Biochemist: Two chains to start from.
The target, prophage pi2 protein 38 from Lactobacillales, possibly one domain of it: MNISELRETLGTLDIPVRYRAFNVGEVPGLPYLLYYTTDNQGTLKADNHNYAKVYNLTLELYSEEKDLELEEKLEALLDMNNIEYDTFESYLDTESMYEVAYDITI
The binder, a nanobody and the first parent: QVQLQESGGGLVQAGGSLRVSCAASGRTIDRLNMAWFRQAPGKEREFLAAMNRFGETYYGDSVRGRFTISRDYAKNSVDLQLDGLRPEDTAVYYCAAARHGIGLDRPDLLGYWGQGTQVTVSS

Structure prediction before any mutation:
Amino acid sequence: MNISELRETLGTLDIPVRYRAFNVGEVPGLPYLLYYTTDNQGTLKADNHNYAKVYNLTLELYSEEKDLELEEKLEALLDMNNIEYDTFESYLDTESMYEVAYDITI
Amino acid sequence: QVQLQESGGGLVQAGGSLRVSCAASGRTIDRLNMAWFRQAPGKEREFLAAMNRFGETYYGDSVRGRFTISRDYAKNSVDLQLDGLRPEDTAVYYCAAARHGIGLDRPDLLGYWGQGTQVTVSS
């Protein structure tokens, strides 16, 4: 799956979704999701003749309270598309919200 | 744990320039969304400029074209170049930051603040 297909899939969560950031004048409500490519993305080379693009991405889910239902919905979308993920959770105490980051490769 | 320290303020004549700097500790600036505000006596804080953690920049209308925001990774700082200064630019200049990236022009949405640096522009 490519980045455009990922964006479309994430759109089904029915929450604001943006690449990297919202514009400074846009203030979405919580929850919202960001996605962005991480590090130098390369084409995975398989033999001399076939290769595929590989994208390493981070998804960042922000919510006011811990939202297990929304997390399960996102994880189900990733599972249905055969996307493995690692999760990292932080509480942003100065902003009073949860951040759950998903590191994925597509 | 993030702390912000402003520096570079001072007295300058109208038409002059200053560079104010906001050094961050406790987190690298590529993991912080940072903004500059100013506050004159008796006024609300005014948004000047922001740089999100991806390096994208935003400017308030009153300073577009005169102020330039940039990053210095070696100092772990976000700097604001103040050009074409006028007496009306006299204020305390504040740096702010958040780990989330929404509403960088809204002081009520930013959790980390510096102590401010005074900029005074004489006629």
Both are numbered sequentially along the chain shown, so the nanobody numbers follow no antibody scheme. Where do the two meet?

Structural biologist: Every structure and every outcome we discuss is computed, none is measured, and whether any of these designs really binds is unknown. In the model, CDR2 and CDR3 do the work. From CDR2, Arg53 makes a hydrogen bond to target Tyr36 and a salt bridge with target Glu60, Phe54 lies against target Arg20 and Tyr36, Glu56 pairs with target Arg20, and Tyr58 covers target Asn23 and Val24. From CDR3, Arg99 and His100 sit by target Glu95, Ile102 rests on target Pro28 and Tyr32, Asp105 lies beside target Val24, Leu109 meets target Val27, and Tyr112 meets target Thr94.

Biochemist: Take Leu104 to Ile, in CDR3. How does that candidate do against the parent?

Structural biologist: It is a far poorer predicted binder, so the parent stays. Leu104 makes only slight contact with target Val24, and with isoleucine the model finds no placement it trusts. The two side chains are equally greasy and similar in size, so the contacts don't explain so large a drop.

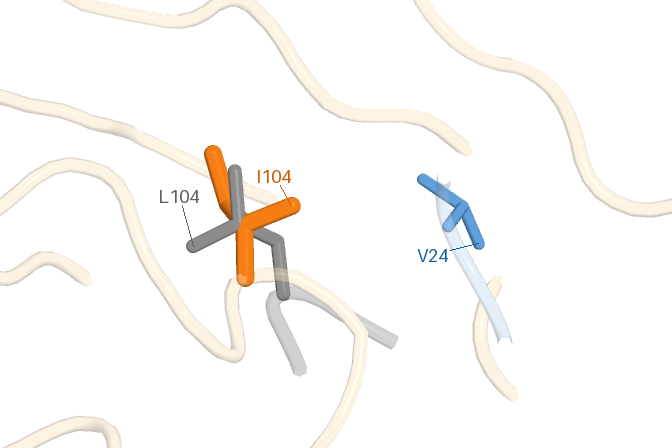
Leu104 to Ile beside target Val24, with the old side chain in gray, the new one in orange and the target in blue. In every panel, a dashed line is a polar contact in that particular model; the text follows the consensus of the predictions, so the two can differ.

Biochemist: Next, two edits together: Tyr58 to Leu in CDR2 and His100 to Asn in CDR3.

Structural biologist: The pair is predicted to diminish binding severely, and the parent is kept. Tyr58 had covered target Asn23 and Val24, while His100 had rested on target Glu95 and Met97; neither replacement gets a reliable position. Both edits give up an aromatic ring, which may cost contact surface, but the pair can't say which loss matters more.

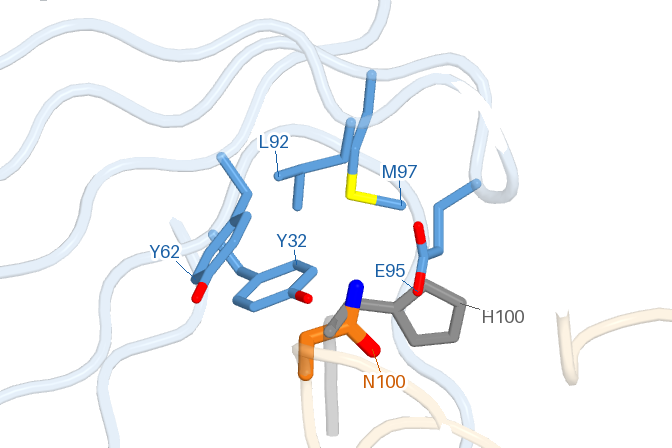
His100 to Asn, shown with target Tyr32, Tyr62, Leu92, Glu95 and Met97.

Biochemist: What about two CDR3 glycines, Gly101 to Ser and Gly111 to Ser?

Structural biologist: That candidate falls far below the parent in predicted binding and is dropped. Gly101 only grazed target Phe22 and Tyr32, and Gly111 only grazed target Thr94. The double edit leaves the interface unresolved. Glycine gives a loop freedom that serine restricts, so the loop's shape may be the problem, though neither site is isolated.

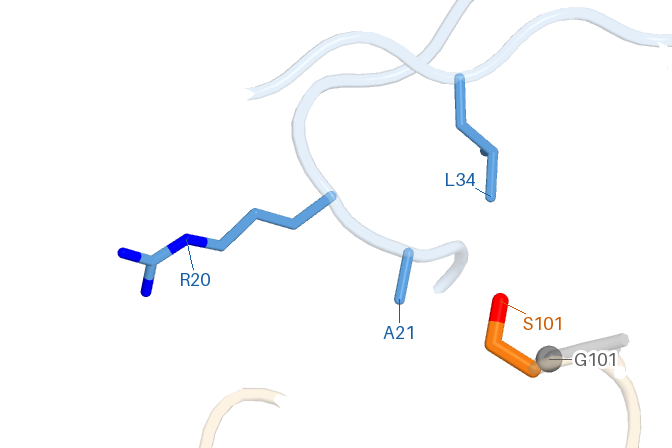
Gly101 to Ser, shown with target Arg20, Ala21 and Leu34.

Biochemist: Then Gly111 to Ala by itself, on the same parent.

Structural biologist: This one is a poorer predicted binder, by a plain margin rather than a collapse, and the parent holds. Alanine actually gains contact, lying against target Thr94 and Glu95 where glycine scarcely reached Thr94. The added contact doesn't pay off here, and the contacts don't show why.

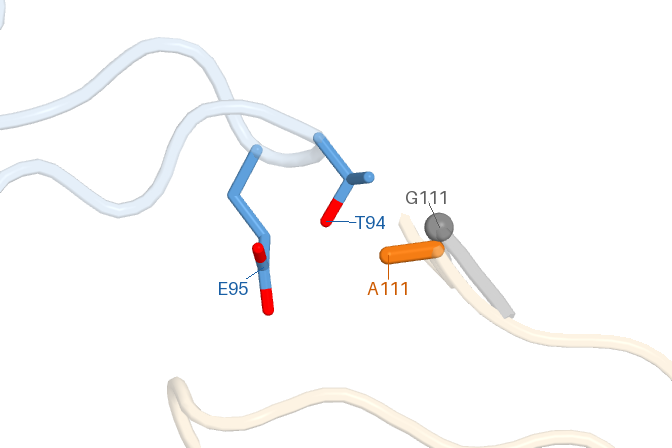
Gly111 to Ala, shown with target Thr94 and Glu95.

Biochemist: Phe54 to Trp in CDR2, together with Asp105 to Gly in CDR3?

Structural biologist: Predicted binding drops heavily, and the parent remains. Phe54 had been against target Arg20 and Tyr36, and Asp105 against target Val24; the model can't place either new residue with confidence. Tryptophan is bulkier than phenylalanine and glycine has no side chain to offer, so either change could hurt. The pair doesn't separate them.

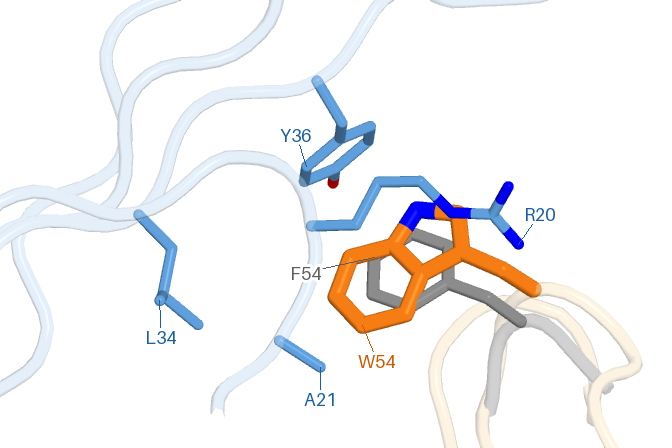
Phe54 to Trp, shown with target Arg20, Ala21, Leu34 and Tyr36.

Biochemist: Now Gly101 to Glu with Asp105 to Leu, both in CDR3.

Structural biologist: The model rates this candidate much worse than the parent, which is retained. Gly101's light touch on target Phe22 and Tyr32 and Asp105's contact with target Val24 both give way to an uncertain arrangement. One edit adds a negative charge and bulk, the other removes a negative charge, and the blame can't be divided from this result alone.

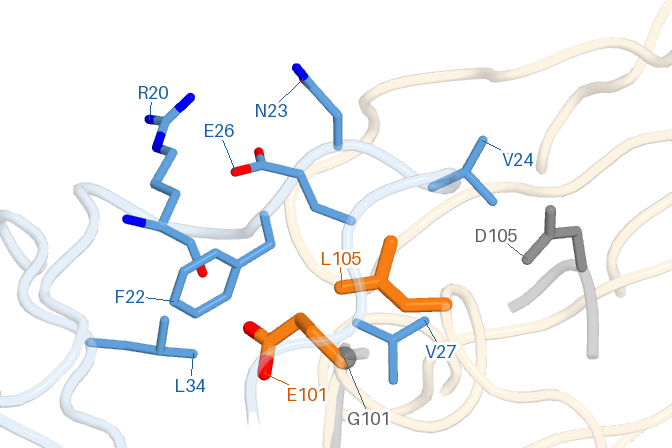
Gly101 to Glu and Asp105 to Leu, laid onto the earlier design's pose, with target Arg20, Phe22, Asn23, Val24, Glu26, Val27 and Leu34.

Biochemist: Glu56 to Asp in CDR2, paired with Arg99 to His in CDR3?

Structural biologist: Predicted binding is essentially unchanged, so the parent isn't replaced. Asp56 keeps the salt bridge with target Arg20, as expected when one acid replaces another. At 99, arginine had touched target Leu92, bonded through its backbone to target Glu95 and formed a salt bridge with target Glu99. Histidine loses that salt bridge but keeps the backbone bond and lies against both Leu92 and Glu95, which may balance the loss.

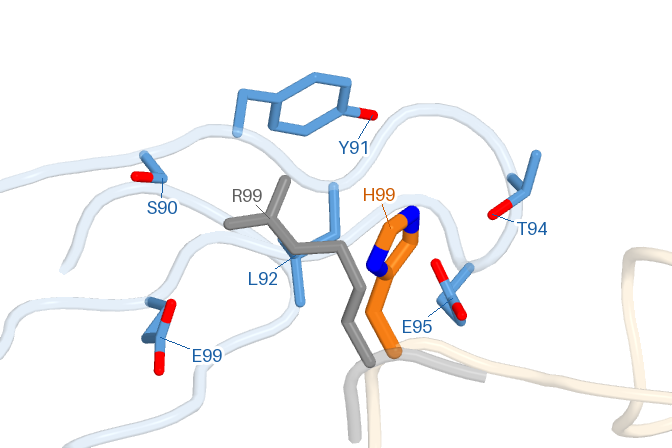
Arg99 to His, shown with target Ser90, Tyr91, Leu92, Thr94, Glu95 and Glu99.

Biochemist: Asp105 to Leu again, this time without a partner.

Structural biologist: Alone, it is still predicted to diminish binding greatly, and the parent stands. This isolates the position: leucine at 105 is enough to cause a collapse. That is surprising on the contacts, since Asp105 lies against target Val24 and a greasy side chain might be expected to suit a valine. The contacts therefore don't explain it.

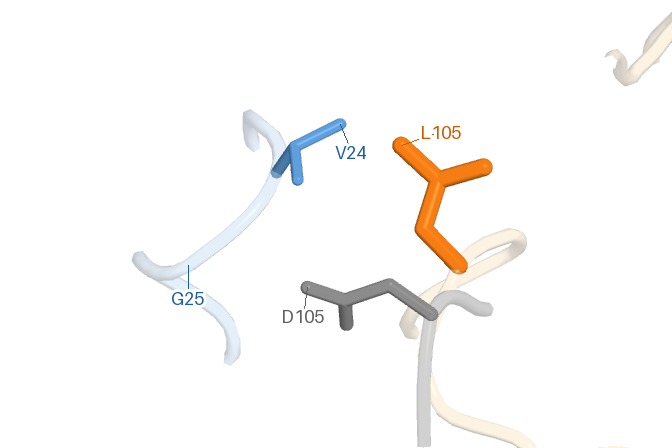
Asp105 to Leu, shown with target Val24 and Gly25.

Biochemist: And Arg99 to Gln, a single edit?

Structural biologist: It comes out level with the parent, which is kept. Glutamine stays on target Leu92 and holds the backbone hydrogen bond to target Glu95, but being uncharged it can't form the salt bridge with target Glu99. That salt bridge seems to add little to predicted binding in this setting.

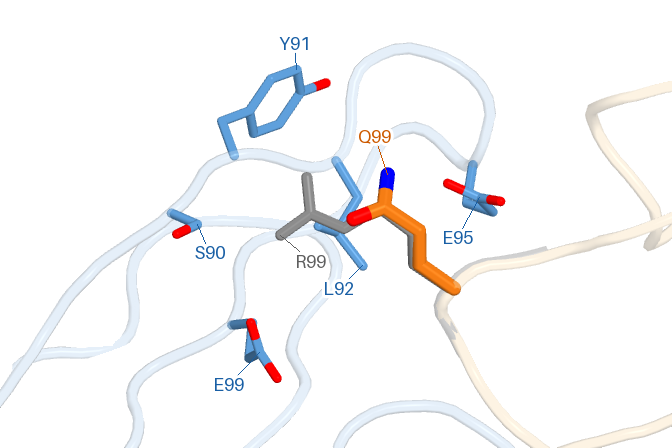
Arg99 to Gln, shown with target Ser90, Tyr91, Leu92, Glu95 and Glu99.

Biochemist: Two tryptophans in CDR3 next: His100 to Trp and Leu104 to Trp.

Structural biologist: The candidate is a far poorer predicted binder, and the parent carries on. His100's contacts with target Glu95 and Met97, and Leu104's faint one with target Val24, are replaced by nothing the model is sure of. Two large side chains may be too much bulk for this loop, but which one does the damage is open.

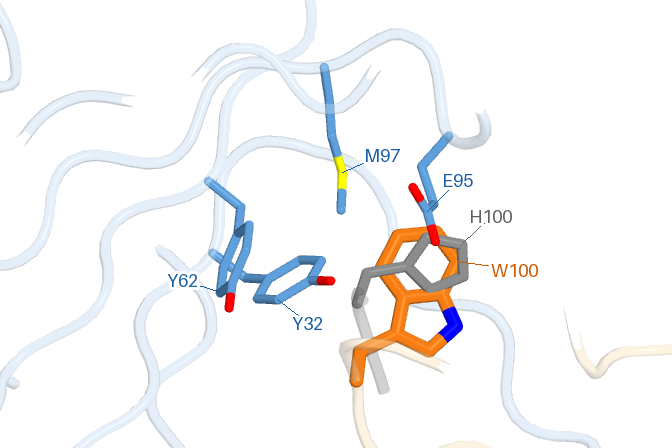
His100 to Trp, shown with target Tyr32, Tyr62, Glu95 and Met97.

Biochemist: Ile102 to Met, combined with Gly111 to Ala?

Structural biologist: This pair is predicted to boost binding, by a plain margin, and becomes the new parent. Ile102 had covered target Pro28 and Tyr32; Met102 reaches Val27 and Leu30 as well. Ala111 again lies against target Thr94 and Glu95. Backbone hydrogen bonds appear from His100 to target Glu95, from Gly103 to target Glu26 and from Leu104 to target Val24, while Arg53 loses its bond to target Tyr36. Since Ala111 alone did worse, methionine's longer, greasy side chain probably matters, but Met102 hasn't been seen without Ala111.

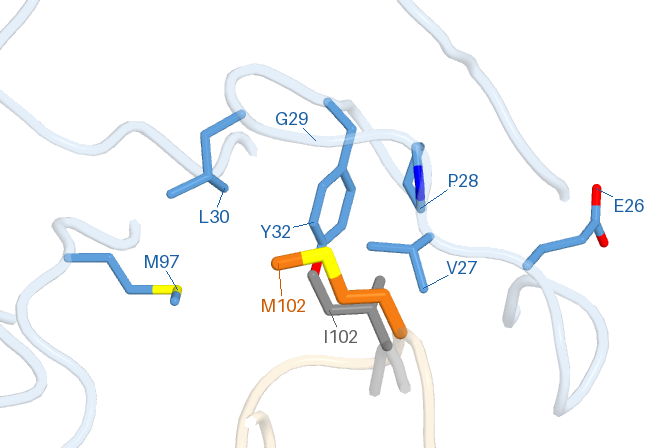
Ile102 to Met, shown with target Glu26, Val27, Pro28, Gly29, Leu30, Tyr32 and Met97.

Biochemist: So Met102 and Ala111 are now in the parent. On it, Phe54 to Tyr and Tyr58 to Leu, both in CDR2?

Structural biologist: Predicted binding falls sharply, so the parent with Met102 and Ala111 stays. Phe54 lay on target Arg20 and Tyr36, and Tyr58 on target Val24; no dependable pose survives the double change. Tyr54 adds only a hydroxyl, whereas Leu58 removes a whole ring, so Leu58 may be the costlier edit, but that is a guess the pair can't settle.

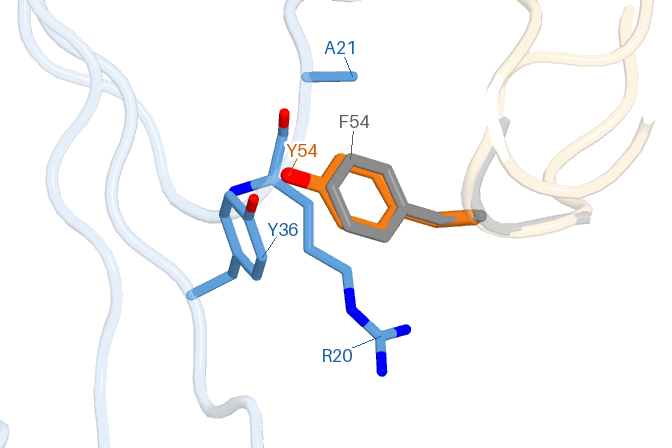
Phe54 to Tyr, laid onto the earlier design's pose, with target Arg20, Ala21 and Tyr36.

Biochemist: Tyr58 to Arg, then, on its own.

Structural biologist: It is a much poorer predicted binder, and the parent is unchanged. With a single edit the loss belongs to position 58. Tyrosine's ring suits target Val24, a greasy neighbour; arginine brings a positive charge that valine can't pair with, which probably explains at least part of the failure to find a sound pose.

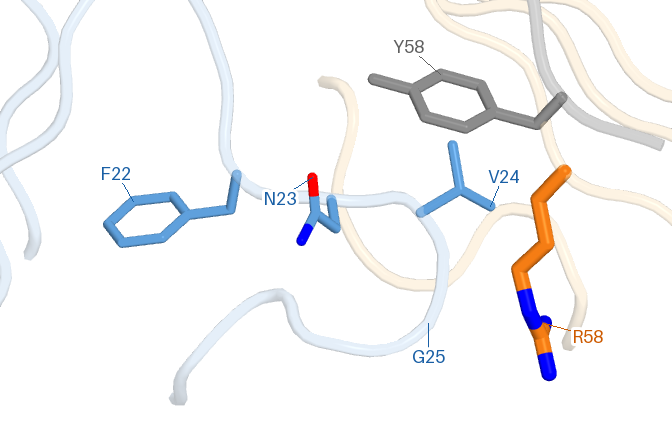
Tyr58 to Arg, shown with target Phe22, Asn23, Val24 and Gly25.

Biochemist: Phe54 to Leu with Arg99 to Lys?

Structural biologist: The prediction is a large loss, and the parent is kept. Phe54 was on target Arg20 and Tyr36; Arg99, in this parent, was on target Leu92 and Glu95 with its backbone bonded to Glu95. Neither replacement is placed with confidence. Lysine keeps the positive charge, so losing the aromatic ring at 54 is one plausible cause, but the two edits aren't separated.

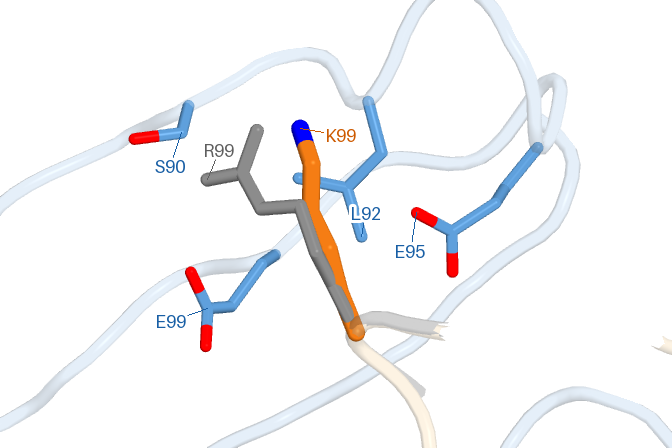
Arg99 to Lys, laid onto the earlier design's pose, with target Ser90, Leu92, Glu95 and Glu99.

Biochemist: Met102 to Asn, alone?

Structural biologist: That is predicted to diminish binding drastically, so Met102 stays. Methionine was nestled among target Val27, Pro28, Leu30 and Tyr32, a largely greasy patch. Asparagine is shorter and polar, a poor match for those surroundings, and the model no longer commits to an interface.

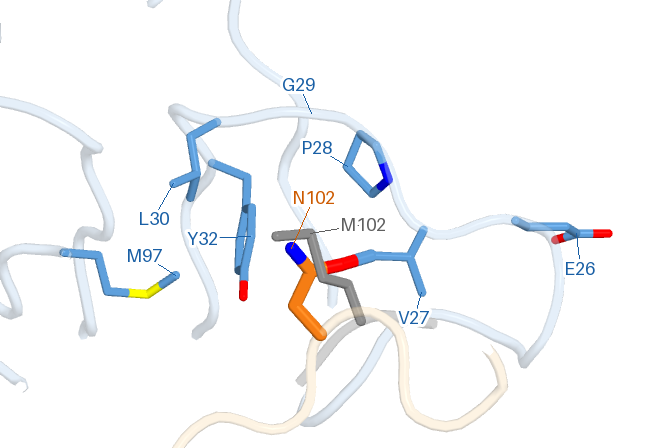
Met102 to Asn, shown with target Glu26, Val27, Pro28, Gly29, Leu30, Tyr32 and Met97.

Biochemist: Glu56 to Asp with Leu104 to Trp?

Structural biologist: The candidate ranks far below the parent in predicted binding and goes no further. Glu56 had its salt bridge with target Arg20, and Leu104 a backbone-to-backbone hydrogen bond with target Val24; neither can be relied on now. Asp56 did no visible harm in its earlier pairing, so the bulk of Trp104 is the likelier culprit, though the parent was different then.

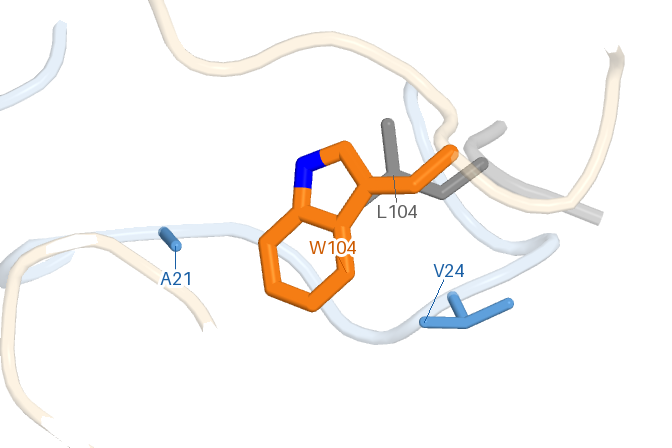
Leu104 to Trp, shown with target Ala21 and Val24.

Biochemist: Arg99 to Gln once more, now on the parent with Met102 and Ala111.

Structural biologist: Here it is a better predicted binder, by a plain margin, and it becomes the parent. Gln99 keeps arginine's contacts with target Leu92 and Glu95 and the backbone bond to Glu95, and its side chain adds another hydrogen bond to Glu95. Arg53 also regains its bond to target Tyr36, and Met102 now touches target Gly29. The same edit was neutral before, so its benefit seems to depend on the surrounding loop.

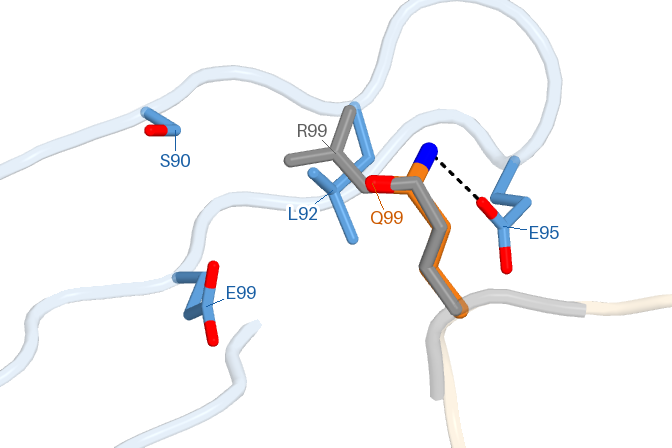
Arg99 to Gln, shown with target Ser90, Leu92, Glu95 and Glu99.

Biochemist: Which design finishes on top, and how far has it come?

Structural biologist: The one just described, carrying Ile102 to Met, Gly111 to Ala and Arg99 to Gln. It is predicted to bind far better than the starting nanobody, and its modelled interface is a confident one.
The final design: QVQLQESGGGLVQAGGSLRVSCAASGRTIDRLNMAWFRQAPGKEREFLAAMNRFGETYYGDSVRGRFTISRDYAKNSVDLQLDGLRPEDTAVYYCAAAQHGMGLDRPDLLAYWGQGTQVTVSS

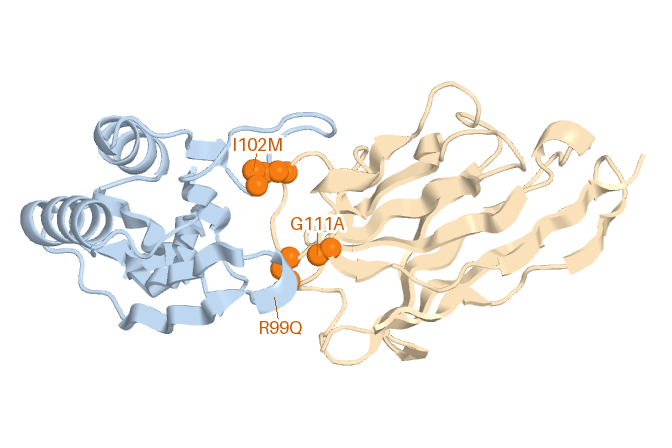
The whole final complex, with the target in pale blue, the binder in pale orange and the side chains that differ from the start as orange spheres.

Biochemist: What, then, does this target want from a binder?

Structural biologist: The predictions favor a greasy, flexible side chain at 102, where methionine meets target Pro28, Gly29, Leu30 and Tyr32; polar asparagine there is heavily penalized. They favor tyrosine at 58 against target Val24, and arginine is clearly unwelcome. At 105 they favor keeping aspartate over leucine, for reasons the contacts leave open.

At 99, an uncharged side chain that can hydrogen-bond to target Glu95 does well: glutamine is neutral in the first setting and helpful in the later one. At 56, an acid that pairs with target Arg20 is the safe choice, and aspartate can serve, at least in the original setting. Arg53, never varied, bridges target Tyr36 and Glu60 and looks worth keeping.

Leu104 is best left alone: even isoleucine fails there, and both pairs containing tryptophan fail too. Phe54, His100 and Gly101 call for caution, because every candidate that changes them does badly, but always with a second edit present. Alanine at 111 hurts alone yet belongs to the best design, so it should be judged together with Met102. The broader lesson is that an edit's predicted value depends on its neighbours, and one worth little in one parent can be worth trying again in the next.